# Nanobody mutations against a Bacteroidales sigma-70 region 2 protein

The target was an RNA polymerase sigma-70 region 2 domain-containing protein from Bacteroidales, possibly represented here by a single domain.

Target sequence: MNSESDIRNFNNLFNEYYSRFVRFAMGYLKDRPVAEDFVSEAFTLYWENRENLLPNTNAPAYILTIVKNKCINHLHHEQIRLRTEKPISAITFII

Starting nanobody (VHH), numbered sequentially along the chain: QVQLVESGGGLVQAGGSLRLSCAASRSDSLIGDMGWYRQAPGKQRELVADIYYDGSTNYADSVKGRFTIARDNAKNTAYLQMNSLKPEDTAVYYCNADPLLSPREQLWGQGTQVTVSS

Backbone model:
């Protein structure tokens, strides 16, 4: 259900955390548009799933987990692509 | 509770170098942006350098070209390399951090003394 209270709480979360989470994603990524997309998708997934979450769920932590997973998966995909297009030496010391 | 622990301060001759470190007490804590401030006796605390989680930086005009801030996100640690030190750099240096999930709970270290003798 989309109550006025739910929308206000979502807007407050977005206003307080969006820029922080984009900067967090940029710590993994060099492409700001991709970082912004990942954060926006994470907020959207939170919004769509909000009624299925436990009442005491830490919403910022839930959203950030989605962002982190998207960033890690993206880096894994980029590492595979770089292995097929570029020498492996640039990848081996990221960890 | 997450705490910031500074190290690397001390006494150094003018023209010398020091490297300050600031580590969060818990490595599993998500620390966002970090920075260094300093306070000389009788003066207000002033910004020295900020470093954002994405690696971008901001420096006070008085330290540009001499100081370099860096971070290791995996260790929740920031570093301040201070080169070409001057007596006017003498101050207590404080680390500041912005917890990623608690934006209204700014963290401050207890400070480390830097003394530059002429």
């Amino acid at each position: 259900m989309n109550s006025e209270s739910d929308i206000r709480n979502f807007n407050n979360l977005f206003n307080e955390y969006y820029s922080r989470f984009v900067r967090f994603a940029m710590g993994y990524l060099k492409d700001r548009p991709v970082a912004e997309d990942f954060v926006s998708e994470a907020f959207t997934l939170y919004w769509e799933n909000r009624e299925n979450l436990l009442p005491n769920t830490n919403a910022p932590a839930y959203i950030l987990t989605i962002v982190k997973n998207k960033c890690i998966n993206h880096l894994h995909h980029e590492q595979i692509r770089l292995r097929t297009e570029k020498p492996i030496s640039a990848i081996t010391f990221i960890i | 509770q997450v705490q910031l622990v500074e190290s690397g301060g001390g006494l150094v001759q003018a023209g010398g170098s020091l490297r300050l470190s600031c580590a969060a007490s818990r490595s599993d804590s998500l620390i966002g942006d970090m920075g260094w401030y300093r306070q000389a006796p009788g003066k207000q605390r002033e910004l020295v350098a900020d470093i954002y989680y994405d690696g971008s930086t901001n420096y006070a005009d008085s330290v540009k070209g001499r100081f370099t801030i860096a971070r290791d996100n995996a260790k929740n640690t920031a570093y301040l390399q201070m080169n070409s030190l001057k007596p006017e750099d003498t101050a207590v240096y404080y680390c500041n951090a912005d917890p990623l999930l608690s934006p209204r709970e700014q963290l401050w270290g207890q400070g480390t003394q830097v003394t530059v003798s002429s």

All structures and binding changes described here are a computational model's predictions, not experimental observations.

## Candidate 1: p.Tyr52Gly

The CDR2 mutation p.Tyr52Gly was predicted to bind better than the starting design. Tyr52 had rested against the target's Arg23, which glycine only grazed, and the binder's neighboring Tyr53 also lost its contact with that arginine. Lost contacts do not explain a gain, though removing the ring may have relieved crowding or let the loop settle differently. This candidate became the baseline.

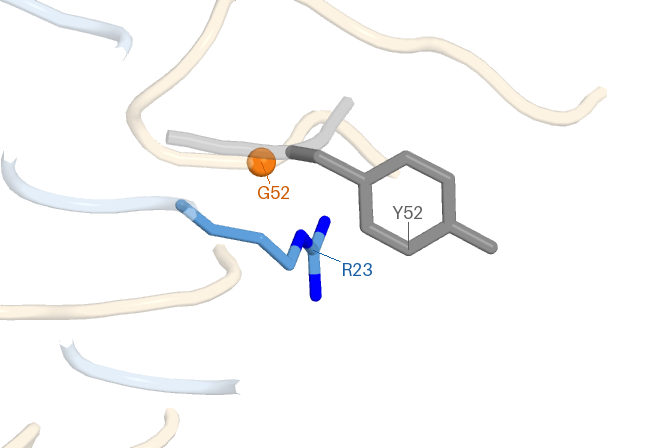
The p.Tyr52Gly site beside target Arg23, with the old side chain in gray, the new one in orange and target residues in blue. Here and below, any dashes link polar atoms that lie close in one sampled model; the text counts only contacts that most of the models share.

## Candidate 2: p.Tyr53Glu

With p.Tyr53Glu, also in CDR2, the modelled interaction became much weaker. Tyr53 had lain against the target's Phe24 and Gly27, whereas the glutamate variant could not be placed reliably on the target. An aromatic ring can cover such a nonpolar stretch of helix, while a carboxylate would probably pay a price for shedding water there. Tyr53 was kept.

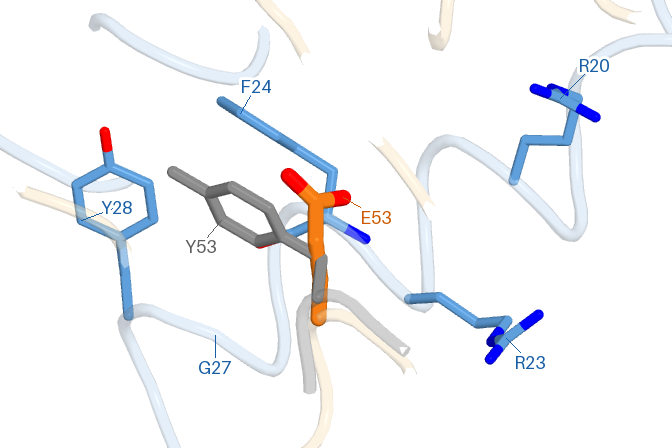
The p.Tyr53Glu site with target Arg20, Arg23, Phe24, Gly27 and Tyr28.

## Candidate 3: p.Gly32Leu

In CDR1, p.Gly32Leu gave a large predicted gain. Gly32 had made no consistent contact, but leucine packed against the target's Arg20 and Arg23. Arginine has a hydrocarbon stem beneath its charged tip, and leucine plausibly filled vacant space along those stems. Elsewhere, the binder's Tyr53 picked up target Tyr28, while its Leu30 lost contact with target Leu64. The baseline now carried Leu32 and Gly52.

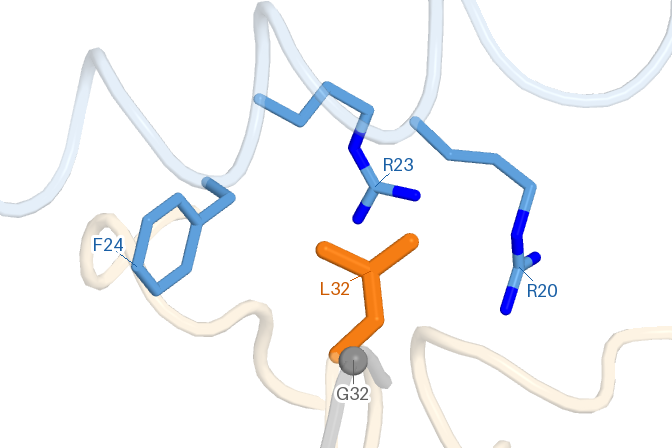
The p.Gly32Leu site with target Arg20, Arg23 and Phe24.

## Candidate 4: p.Arg104Ser

The CDR3 mutation p.Arg104Ser was predicted to be neutral. Arg104 had formed a salt bridge with the target's Glu16, and serine made no lasting contact in its place. The ion pair apparently contributed little, as is common when water competes for both charges. With no predicted advantage, the mutation was not carried forward.

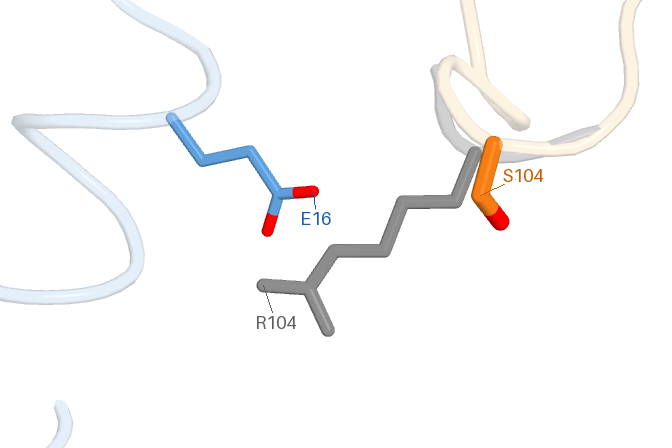
The p.Arg104Ser site with target Glu16.

## Candidate 5: p.Leu101Ser

Also in CDR3, p.Leu101Ser was computed to be highly unfavorable. Leu101 had nestled among the target's Phe21, Pro60, Ala61 and Leu64, with its backbone hydrogen-bonded to target Tyr17. The serine variant yielded no dependable binding pose. A small polar side chain would leave this hydrophobic patch unfilled, which suggested that the leucine served as an anchor. The baseline was unchanged.

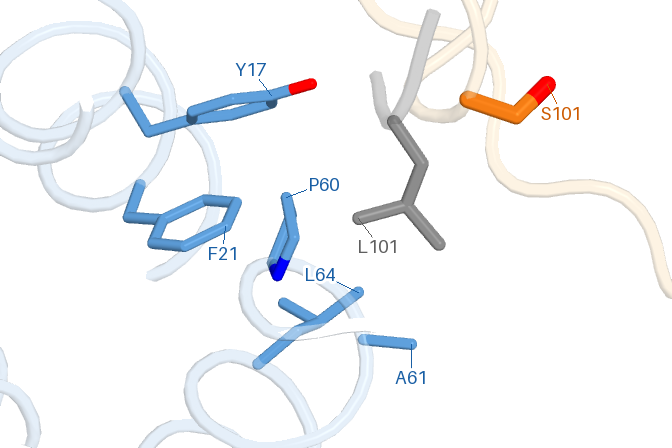
The p.Leu101Ser variant laid onto the earlier design's pose, with target Tyr17, Phe21, Pro60, Ala61 and Leu64.

## Candidate 6: p.Asp54Pro

The candidate with p.Asp54Pro in CDR2 was predicted to bind worse. Asp54 had leaned on the target's Met26, whereas proline touched target Gly27 instead, and the binder's Tyr53 lost its contact with target Tyr28. Proline restricts the backbone and may have bent the loop enough to displace the adjacent tyrosine. Asp54 stayed.

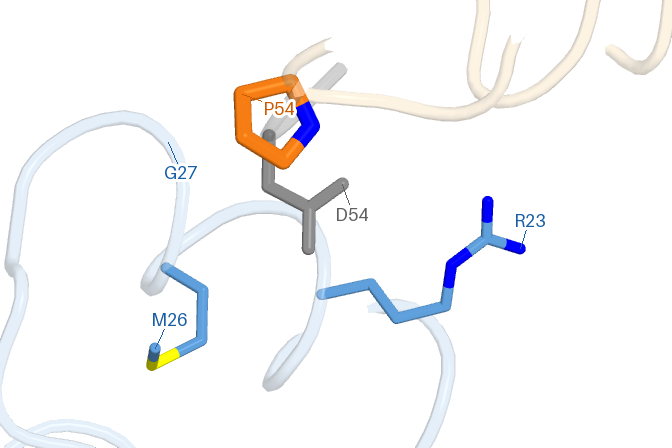
The p.Asp54Pro site with target Arg23, Met26 and Gly27.

## Candidate 7: p.Leu32Ala

Shortening the CDR1 leucine with p.Leu32Ala produced a large predicted loss. Where leucine had packed on the target's Arg20 and Arg23, alanine just brushed Arg20. The binder's Ser56 gained a hydrogen bond to target Arg23, but its Tyr53 parted from target Tyr28. Like the original glycine, alanine seemed too small to fill the space beside the arginines, and Leu32 was retained.

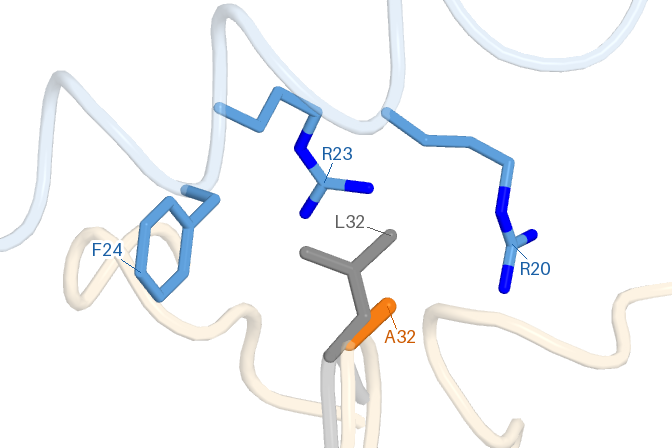
The p.Leu32Ala site with target Arg20, Arg23 and Phe24.

## Candidate 8: p.Leu101Tyr

The modelled interaction weakened sharply with p.Leu101Tyr in CDR3. Tyrosine preserved the backbone hydrogen bond to the target's Tyr17 and the packing on Pro60, Ala61 and Leu64, but lost leucine's contact with target Phe21. Taken with the serine result, this suggested that the patch called for a particular nonpolar shape, which a branched leucine supplied and a long, flat phenol did not. The baseline kept Leu101.

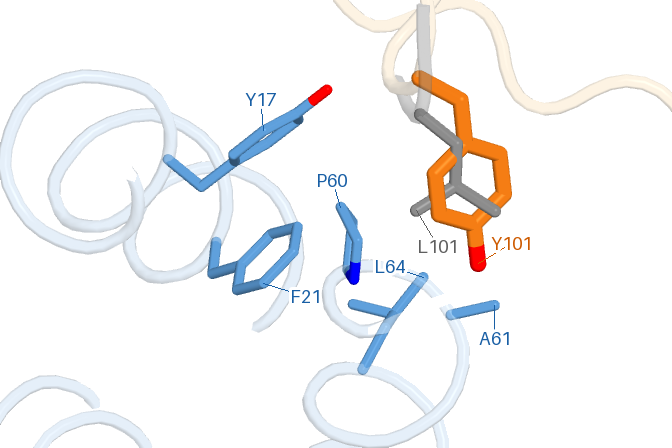
The p.Leu101Tyr site with target Tyr17, Phe21, Pro60, Ala61 and Leu64.

## Candidate 9: p.Asp54Asn and p.Asp98Leu

Combining p.Asp54Asn in CDR2 with p.Asp98Leu in CDR3 was predicted to be strongly deleterious. In the baseline, Asp54 touched the target's Met26 and Asp98 formed a salt bridge with target Arg20. The double mutant had no trustworthy pose. Leucine would deprive the tip of Arg20 of a polar partner, a plausible cause, but neither mutation was examined alone and the loss could not be assigned. Both were dropped.

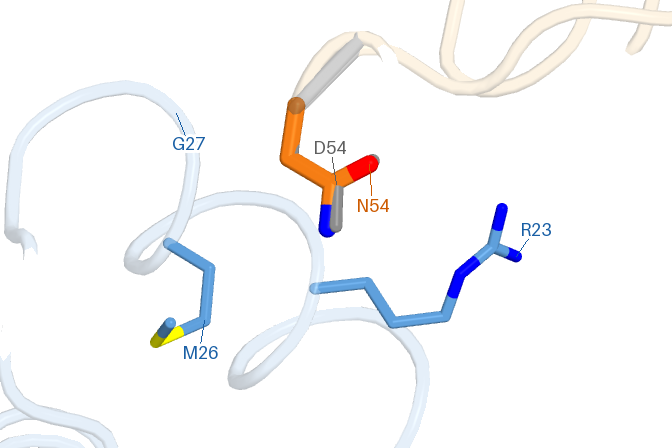
The p.Asp54Asn site, with the variant laid onto the earlier design's pose, near target Arg23, Met26 and Gly27.

## Candidate 10: p.Gly52Ala and p.Tyr53Met

The adjacent CDR2 mutations p.Gly52Ala and p.Tyr53Met were together computed to be unfavorable. Gly52 had grazed the target's Arg23, while alanine made no persistent contact. Methionine kept Tyr53's contact with target Phe24 but not those with Gly27 and Tyr28. A narrow, flexible chain probably covered this surface less well than a ring, although the alanine could also have contributed. The baseline stood.

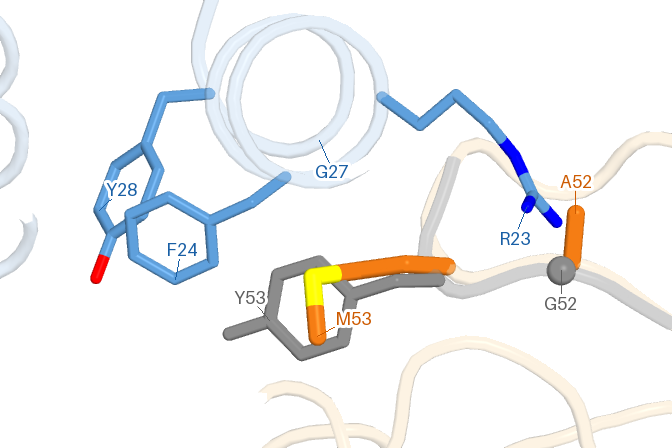
The p.Gly52Ala and p.Tyr53Met sites with target Arg23, Phe24, Gly27 and Tyr28.

## Candidate 11: p.Leu32Tyr

With p.Leu32Tyr in CDR1, the nanobody was predicted to bind much worse. Like leucine, tyrosine packed against the target's Arg20 and Arg23, and it even added a hydrogen bond to Arg23. However, the binder's Tyr53 again lost target Tyr28. The local contacts did not account for so large a drop, but the bulkier ring may have disturbed the seating of the neighboring loop. Leu32 remained, having outperformed both smaller and larger residues in the predictions.

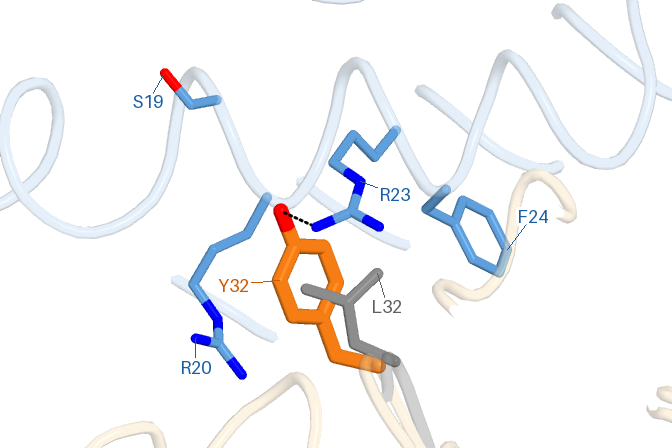
The p.Leu32Tyr site with target Ser19, Arg20, Arg23 and Phe24.

## Candidate 12: p.Asp33Trp

A large predicted loss followed p.Asp33Trp in CDR1. Asp33 had made a salt bridge with the target's Arg23, and the tryptophan variant settled into no reliable pose. The mutation both removed a complementary charge and added considerable bulk, so either could have been responsible. Asp33 was kept.

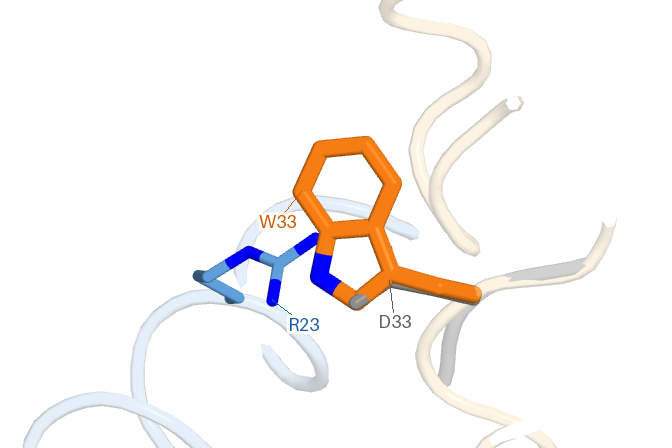
The p.Asp33Trp variant laid onto the earlier design's pose, with target Arg23.

## Candidate 13: p.Leu30Ile and p.Asp98Asn

Pairing p.Leu30Ile in CDR1 with p.Asp98Asn in CDR3 was predicted to be beneficial. Leu30 lay against the target's Phe24 in this baseline, and isoleucine kept that contact. Asparagine replaced Asp98's salt bridge to target Arg20 with a hydrogen bond.

Isoleucine may have fitted more snugly, or a neutral amide may have been easier to bury while still satisfying the arginine. The contacts did not settle the matter, and neither mutation could be credited alone. A negative charge at position 98 was evidently dispensable in this setting. Both mutations entered the baseline.

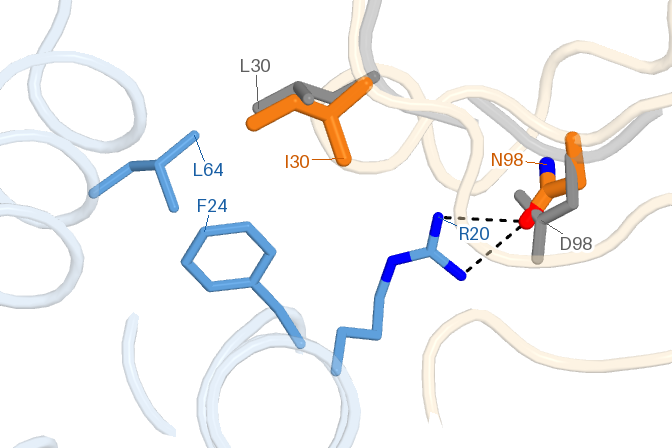
The p.Leu30Ile and p.Asp98Asn sites with target Arg20, Phe24 and Leu64.

## Candidate 14: p.Asp54Glu

The modelled interaction was essentially unchanged by p.Asp54Glu in CDR2. Glutamate kept aspartate's contact with the target's Met26 and reached far enough to pack against target Arg23 and form a salt bridge with it. That arginine already had a partner in the binder's Asp33, and the cost of ordering a longer side chain may have offset any benefit. The mutation was not adopted.

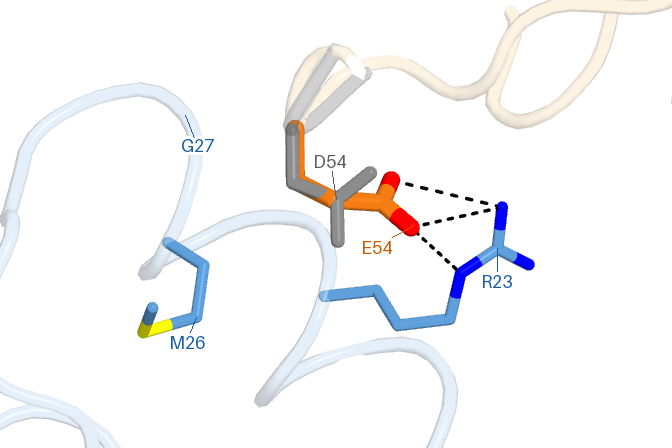
The p.Asp54Glu site with target Arg23, Met26 and Gly27.

## Candidate 15: p.Leu100Gln and p.Arg104His

The CDR3 pair p.Leu100Gln and p.Arg104His was computed to be very unfavorable. Leu100 had packed among the target's Arg20, Phe21, Phe24 and Leu64, with a backbone hydrogen bond to Arg20, while Arg104 had paired with target Glu16. No credible pose emerged for the variant. Because serine had been tolerated at position 104, the likelier cause was a polar glutamine in a largely hydrophobic site, though the histidine could not be excluded. Neither mutation was kept.

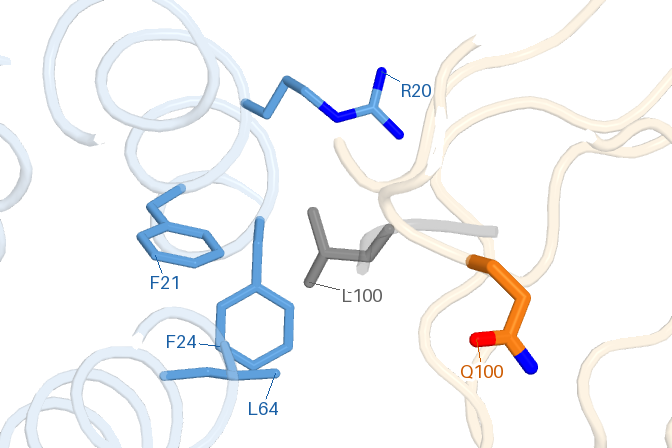
The p.Leu100Gln site, with the variant laid onto the earlier design's pose, among target Arg20, Phe21, Phe24 and Leu64.

## Candidate 16: p.Ser56Trp and p.Pro103Asp

Together, p.Ser56Trp in CDR2 and p.Pro103Asp in CDR3 made the modelled interaction far weaker. Position 56 had no consistent contact as either serine or tryptophan. Pro103 had rested on the target's Glu16, Tyr17 and Arg20, whereas aspartate only skimmed Glu16. The nanobody shifted on the target, losing the contact between its Tyr53 and target Tyr28 and the salt bridge between its Arg104 and target Glu16.

Aspartate may have loosened the loop and been repelled by Glu16, but an indirect effect of the tryptophan remained possible. The baseline was left as it was.

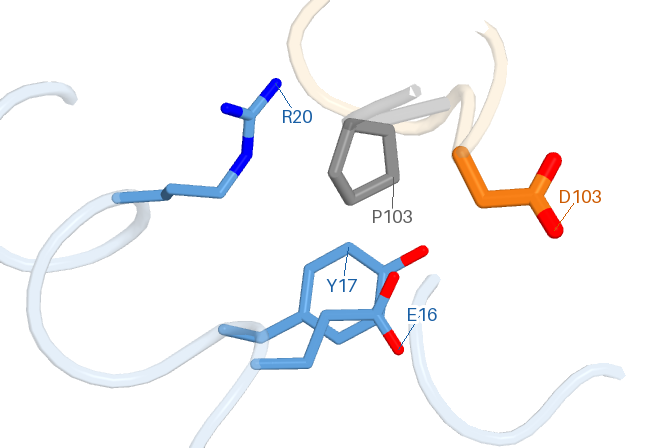
The p.Pro103Asp site with target Glu16, Tyr17 and Arg20.

## The final design and what the predictions favored

Candidate 13 was the best design overall, carrying p.Leu30Ile, p.Gly32Leu, p.Tyr52Gly and p.Asp98Asn. It was predicted to bind much better than the starting nanobody, and its interface was modelled with confidence.

Final sequence: QVQLVESGGGLVQAGGSLRLSCAASRSDSIILDMGWYRQAPGKQRELVADIGYDGSTNYADSVKGRFTIARDNAKNTAYLQMNSLKPEDTAVYYCNANPLLSPREQLWGQGTQVTVSS

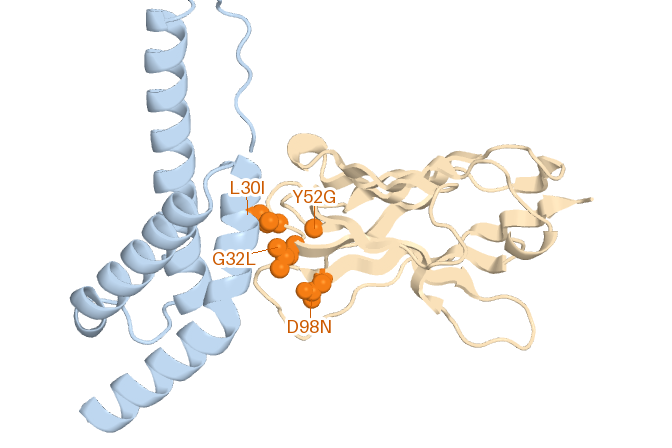
The whole final complex, with the target in pale blue, the binder in pale orange and side chains that differ from the start as orange spheres.

The predictions favored well-fitted nonpolar side chains against the target's helices. In CDR3, Leu100 and Leu101 covered the patch formed by target Phe21, Phe24, Pro60, Ala61 and Leu64. Backbone hydrogen bonds tied this loop to target Arg20 and Tyr17, and the binder's Pro103 added packing nearby. In CDR1, position 32 called for a medium-sized aliphatic residue along target Arg20 and Arg23, while Ile30 met target Phe24. In CDR2, glycine was preferred to tyrosine at position 52, and Tyr53 was best left spanning target Phe24, Gly27 and Tyr28. Its contact with Tyr28 disappeared in several candidates predicted to be weaker.

The favored design also gave the target's arginines compact polar partners, Asp33 for Arg23 and Asn98 for Arg20. Not every salt bridge counted, since removing the one at binder position 104 and adding one at position 54 were both predicted to be neutral.

The predictions argued against serine or tyrosine at binder position 101, glutamate at 53, proline at 54, tryptophan at 33, and very small residues or tyrosine at 32. Polar replacements for Leu100 or Pro103 and leucine at 98 were also suspect, though each was seen only alongside another mutation. Overall, side chains that matched the shape of their sites fared better in the models than those that merely added a hydrogen bond or an ion pair.